Client: The target is a bacterial DUF433 domain-containing protein: MKNGIDGILVSSPETCGGRIRIDGTRITVQQIAVWYKQGYSPEELADHYPHLTLAQVYTALAYYHANKSEIETALVYEKQEAERLEREYMKMRSRNHADSLIC

The starting design is a 94-residue minibinder: QRELKDFIKDEKVREIFKEPETREFLGRIYIAVIKGFDGLFNNNVTRLSREISKRGLSDEASALLRYFSDPSDQKEAFIELLDYLGISVDDILQ

Co-folded model of the target and the binder:
Amino acid sequence: MKNGIDGILVSSPETCGGRIRIDGTRITVQQIAVWYKQGYSPEELADHYPHLTLAQVYTALAYYHANKSEIETALVYEKQEAERLEREYMKMRSRNHADSLIC
Amino acid sequence: QRELKDFIKDEKVREIFKEPETREFLGRIYIAVIKGFDGLFNNNVTRLSREISKRGLSDEASALLRYFSDPSDQKEAFIELLDYLGISVDDILQ
């Protein structure tokens, strides 16, 4: 088949909670957006993820911009959940490098 | 997965995973795996890859990202990583 952008992004209920992702990977549009918002260019992202093509990265960013409100809402929820799980991890470990209060 | 086996044959890679900071990322990845929270999993795998790259092992950092990029069962993939590193699950939880 000729190279196109159809099928670059997929979603499925069993993978990444149904979040839209790059086909053949677990890399979600949300994750690409997180790095992009931190200032990584599409070229830098493709260099960091050498199994991704620039076409895949740009497609994910295009989807992010087309669905920005929905993606941003999901990122707020994900950040809150990540912070909760970080606290669970720290409870499971008696020593943690990030906990400088003991010093 | 074959790339991870090539990755961990290098003793320099194994030395990095003896460091407390690097092992803490493994602990966070483990929690993400057992809680099924893909966002935390992906973020910590990416952070671990960056730490490996900062230590001059960019090819190995890229191999790690590729290993965990497969949509297959990530719990099994993570346990294989620990096995090749010689790190027990109990060791990362302490």

How does it sit on the target?

Consultant: It has no reliably predicted placement. All structures and shifts in binding discussed here are computed, and none has been checked by experiment.

Client: Call the best binder so far the parent sequence. What does the change Asp38Ile do to it?

Consultant: Predicted affinity falls. Helix 4 loses a negative charge, but neither version docks convincingly, so contacts cannot say why.

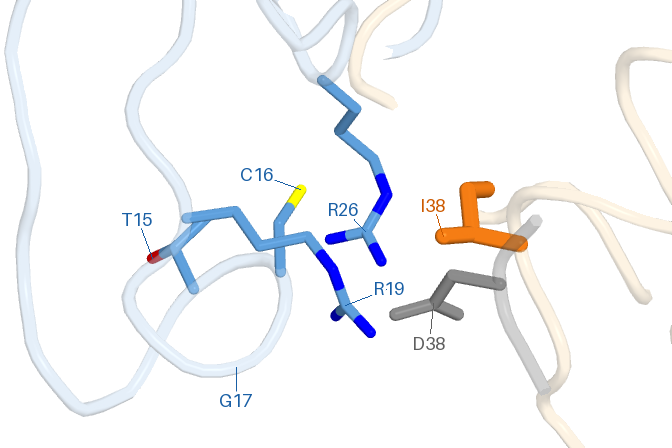
Asp38Ile is shown with the old side chain gray, the new one orange, and target residues, including Cys16, Arg19 and Arg26, blue. Dashes in these pictures mark polar contacts in a single prediction; a bond that most other predictions lack is treated as absent in the text.

Client: And Ile31Val/Leu93Val?

Consultant: Predicted binding is essentially unchanged. Shortening these side chains in helices 3 and 7 leaves the placement uncertain, and the parent sequence stays.

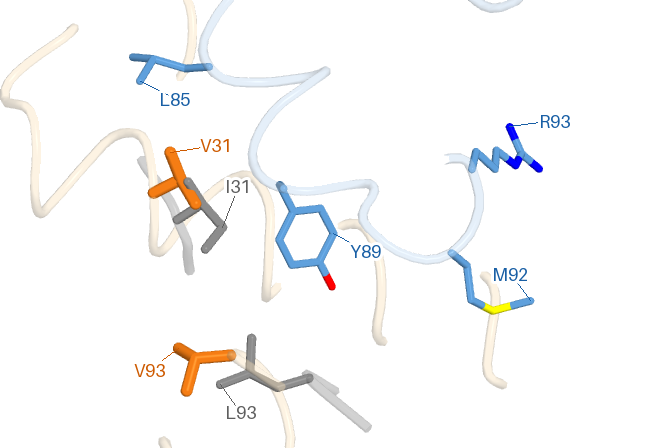
Ile31Val/Leu93Val appears with target Leu85, Tyr89, Met92 and Arg93.

Client: What about Asp38Ile/Arg50Lys/Gln74Arg?

Consultant: This is a poorer predicted binder. The changes lie in helices 4 and 6, and there is still no dependable interface to interpret.

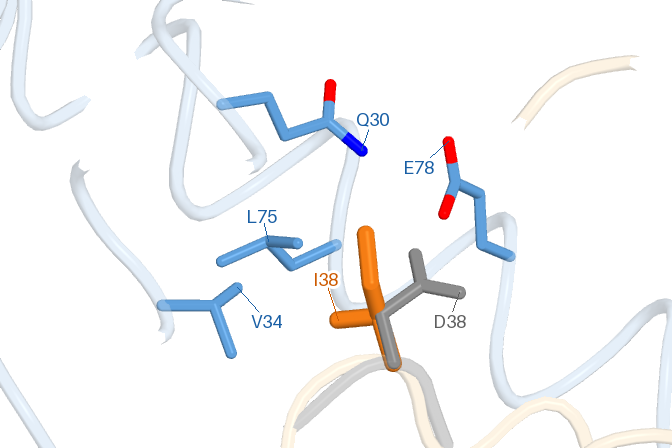
Asp38Ile appears with target Gln30, Val34, Leu75 and Glu78, the old binder overlaid on the new pose.

Client: How does Glu24Asp/Ile92Leu/Leu93Phe fare?

Consultant: Predicted affinity rises, making this the parent sequence. A defined pose emerges: Asp24 in helix 3 hydrogen-bonds to target Tyr89 and forms a salt bridge with target Arg93. In helix 7, Leu92 makes a backbone hydrogen bond to that tyrosine, while Phe93 rests against target Tyr89, Met92, Arg93 and Ala98. An aromatic ring beside a charge pair plausibly anchors the binder, though no single change can be credited.

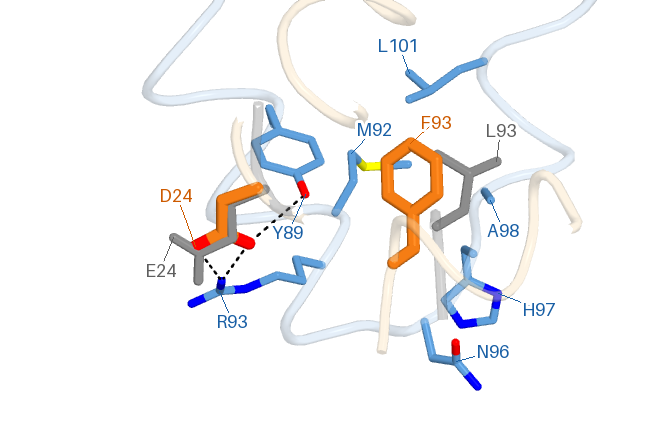
Leu93Phe and Glu24Asp are drawn with target Tyr89, Met92, Arg93 and Ala98.

Client: What follows from Gly27Phe/Asp70Phe/Phe93Val?

Consultant: They are expected to hurt, and the pose becomes uncertain again. Valine removes the ring lying against target Tyr89, while bulky rings replace residues that only grazed target Tyr89 and Arg26. Lost packing or crowding could be responsible.

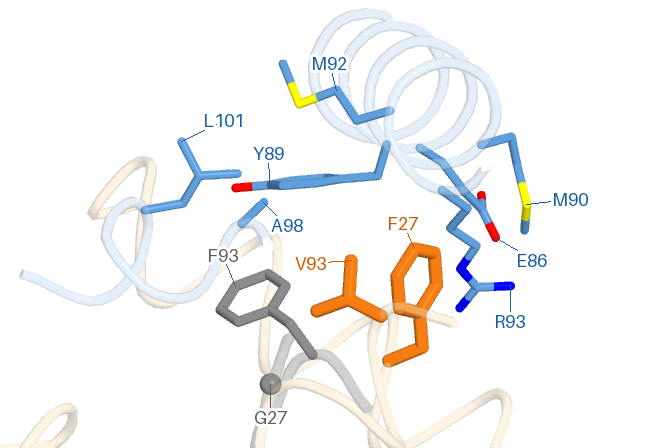
Phe93Val and Gly27Phe are drawn with target Glu86, Tyr89, Met92 and Arg93.

Client: And Tyr30His/Arg66Gln/Asp70Tyr?

Consultant: Predicted binding is reduced, again without a trustworthy placement. Arg66 in helix 5 lay against target Pro50, whereas Tyr30 had no consistent partner. This step and the previous one both put a ring at loop position 70, but neither isolates it.

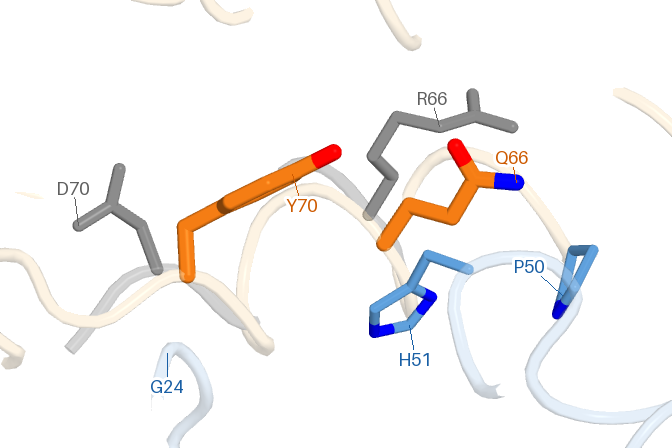
Asp70Tyr and Arg66Gln appear with target Gly24, Pro50 and His51.

Client: What does Phe37Asn/Gly39Val do?

Consultant: It is predicted to bind more tightly and becomes the parent sequence. Loop residue Asn37 keeps much of phenylalanine's packing and adds a hydrogen bond to the backbone of target Glu78. In helix 4, where glycine merely brushed target Gln31, Val39 meets target Glu78 and Ala82. Both may help seat this segment, although binder Asp38 loses its salt bridge to target Arg26 and approaches the like-charged Glu78.

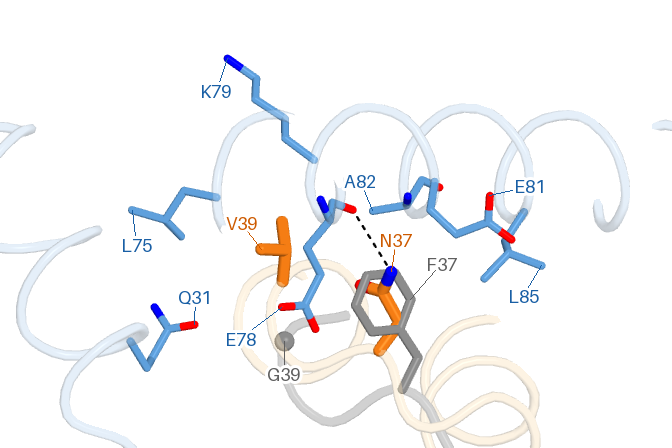
Phe37Asn/Gly39Val is shown with target Gln31, Glu78, Ala82 and Leu85.

Client: How about Pro71Ser/Phe93Tyr?

Consultant: Predicted affinity falls. Ser71 gives up proline's loop packing against target Gly24 and Thr25. Tyr93 still touches target Tyr89 but trades target Ala98 and Leu101 for Met92 and Asn96. A looser loop or the more polar ring could explain the drop.

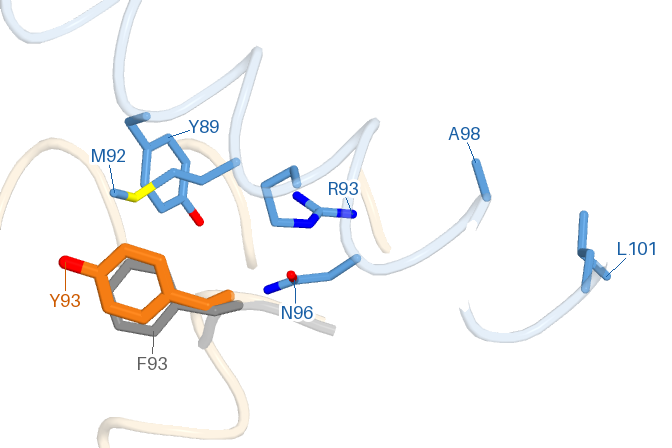
Phe93Tyr appears with target Tyr89, Met92, Asn96, Ala98 and Leu101.

Client: And Val39Asn/Phe93Ile?

Consultant: That variant is predicted to bind more weakly. Polar Asn39 loses target Ala82, and Ile93 leaves target Tyr89 for Met92 and Asn96. Both seem to sacrifice useful nonpolar packing.

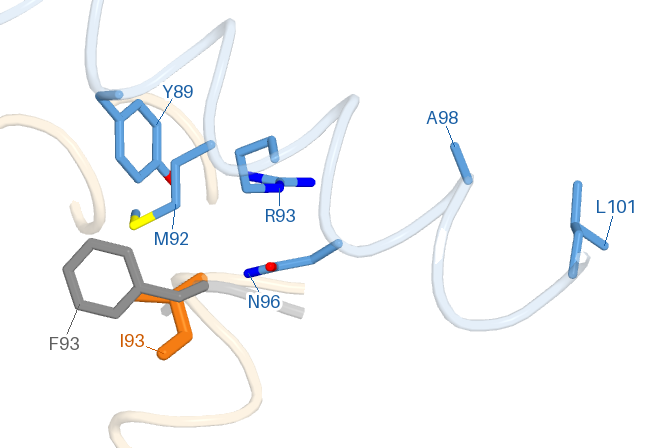
Phe93Ile is drawn with target Tyr89, Met92 and Asn96.

Client: What happens with Val39Phe/Ser69Leu?

Consultant: Predicted binding stays about level, so neither is kept. Phe39 additionally reaches target Val34 and Lys79, while Leu69 in helix 5 exchanges a hydrogen bond to target His51 for packing against target Tyr49. Gains and losses may cancel.

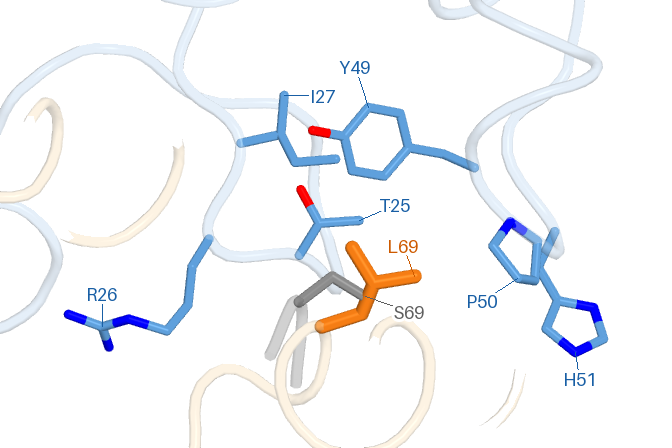
Ser69Leu is shown with target Arg26, Ile27, Tyr49 and His51.

Client: And with Arg28Met/Leu81Met?

Consultant: Predicted affinity hardly moves, and the parent sequence stands. Met28 in helix 3 retains arginine's packing against target Glu86 and Tyr89 without the salt bridge to that glutamate, suggesting the charge is dispensable. Binder position 81 has no lasting target contact either way.

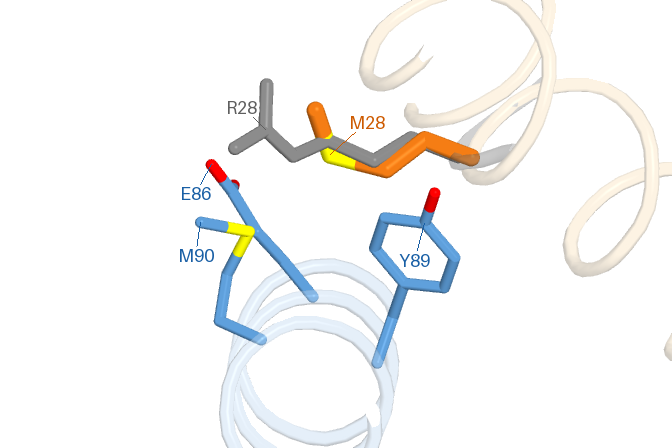
Arg28Met appears with target Glu86, Tyr89 and Met90.

Client: What about Leu65Ile alone?

Consultant: Predicted binding is improved, and the change is carried forward. Leucine in helix 5 touched target His48; isoleucine also reaches target Tyr49. Branching closer to the backbone apparently fits these rings better.

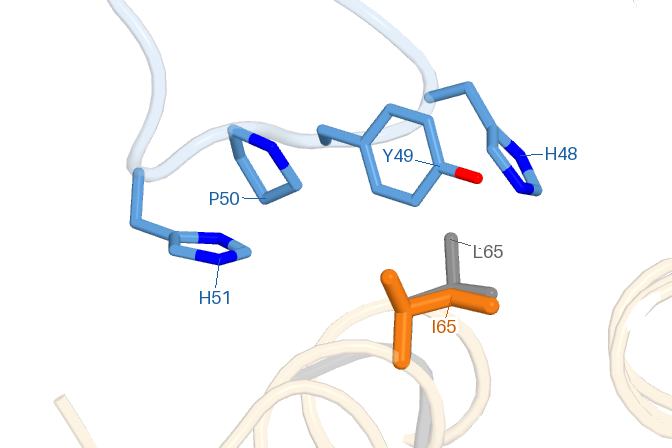
Leu65Ile is drawn with target His48, Tyr49, Pro50 and His51.

Client: How does Ile31Ala/Asp38Tyr fare?

Consultant: Predicted affinity falls sharply. Ile31 lay against target Leu85 and Tyr89, whereas alanine scarcely reaches the tyrosine. Tyr38 finds packing around target Cys16 but forfeits aspartate's salt bridge to target Arg19 and backbone hydrogen bond to target Glu78. Disturbing two patches at once may explain the size of the loss.

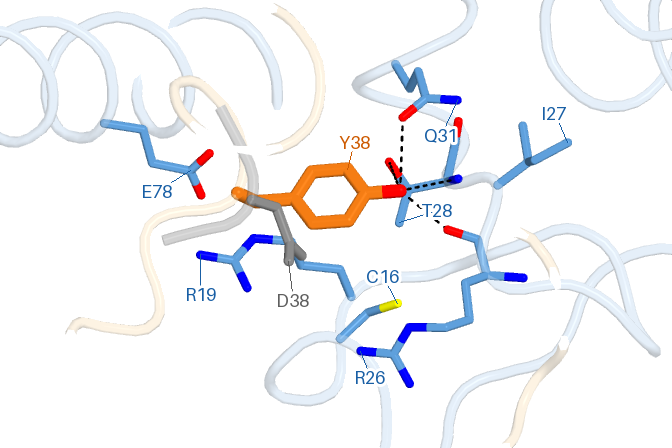
Asp38Tyr is shown with target Cys16, Arg19, Thr28 and Glu78.

Client: What of Arg28Met/Asn42Ala/Gln94Asn?

Consultant: This is a better predicted binder and the new parent sequence. In helix 4, Ala42 gives up a hydrogen bond to target Gln31 and settles against target Val34 and Trp35, with a backbone hydrogen bond to the latter. Terminal Asn94 hydrogen-bonds to target Asn96 instead of Arg93. Met28 behaves as in the earlier neutral step, so the other changes are likelier contributors.

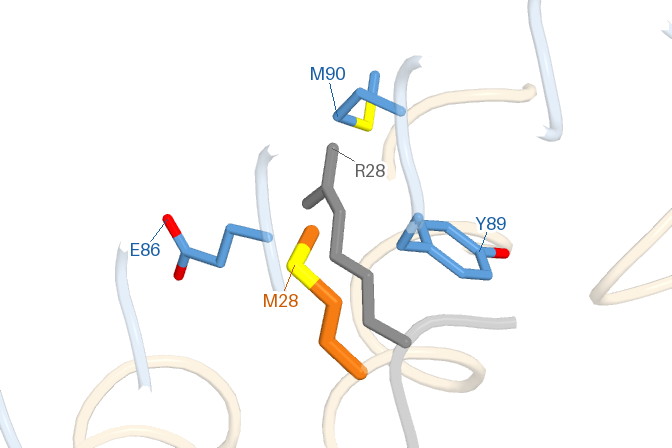
Arg28Met is drawn with target Glu86, Tyr89 and Met90.

Client: And Leu40Ile/Phe41Arg/Ala42Met?

Consultant: These helix 4 changes are expected to hurt. Ile40 keeps leucine's partners, but Arg41 loses phenylalanine's packing against target Trp35, and Met42 loses the backbone hydrogen bond to it. Charge and extra bulk may suit that aromatic surface poorly.

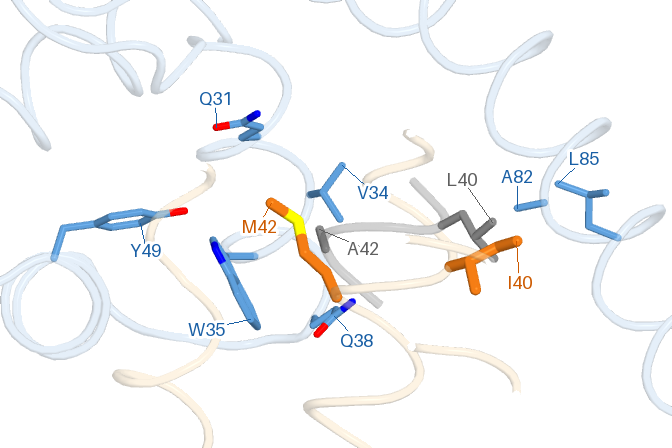
Ala42Met and Leu40Ile appear with target Val34, Trp35, Ala82 and Leu85.

Client: What does Asp38Ile/Asp73Lys do?

Consultant: Predicted affinity rises, and both are kept. Ile38 surrenders aspartate's salt bridge and side-chain hydrogen bonds, but nestles among target Gln30, Gln31, Val34 and Glu78, keeping the backbone hydrogen bond to that glutamate without the charge repulsion. Loop residue Lys73 has no stable partner, though a contribution cannot be excluded. Asp38Ile lowered predicted affinity in the starting design, so its value probably depends on the surrounding interface.

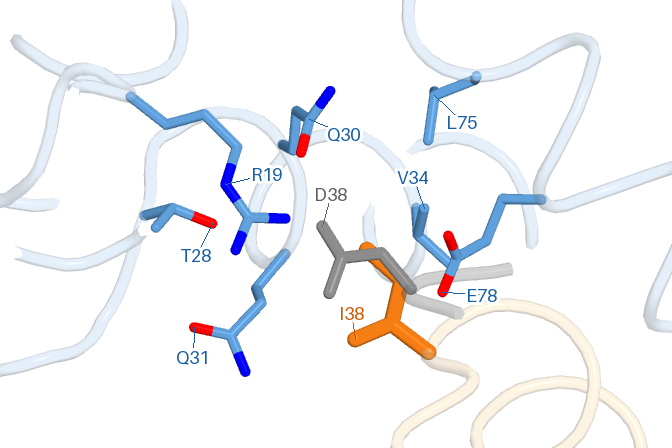
Asp38Ile is shown with target Arg19, Gln30, Gln31, Val34 and Glu78.

Client: Which design is best overall?

Consultant: The one from that step, a far better predicted binder than the start, with a confidently modelled interface: QRELKDFIKDEKVREIFKEPETRDFLGMIYIAVIKGNIVLFANNVTRLSREISKRGLSDEASALIRYFSDPSKQKEAFIELLDYLGISVDDLFN

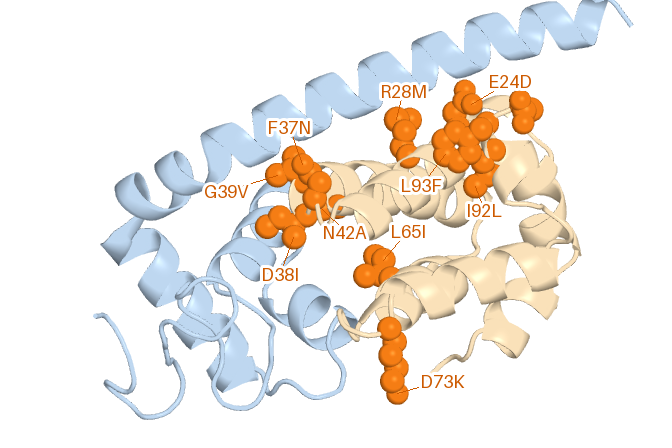
The final complex shows the target pale blue, the binder pale orange, and side chains differing from the start as orange spheres.

Client: So what does this target want from a binder?

Consultant: The predictions favor nonpolar packing edged with polar bonds. Around target Leu85, Tyr89 and Arg93, that means an acidic Asp24, substantial aliphatic side chains at binder positions 28 and 31, and phenylalanine at 93. Near target Glu78 and Ala82, they favor hydrogen-bonding Asn37 followed by hydrophobic residues at 38 to 40, with Ile38 favored only once the pose is established. Target Trp35 suits the binder's aromatic Phe41 and small Ala42, with branched Ile65 linking it to target His48.

They disfavor alanine at binder position 31, tyrosine at 38, asparagine at 39, arginine at 41, methionine at 42, rings at 70 and replacing Phe93. Each of those cautions comes from combined changes, so each remains tentative.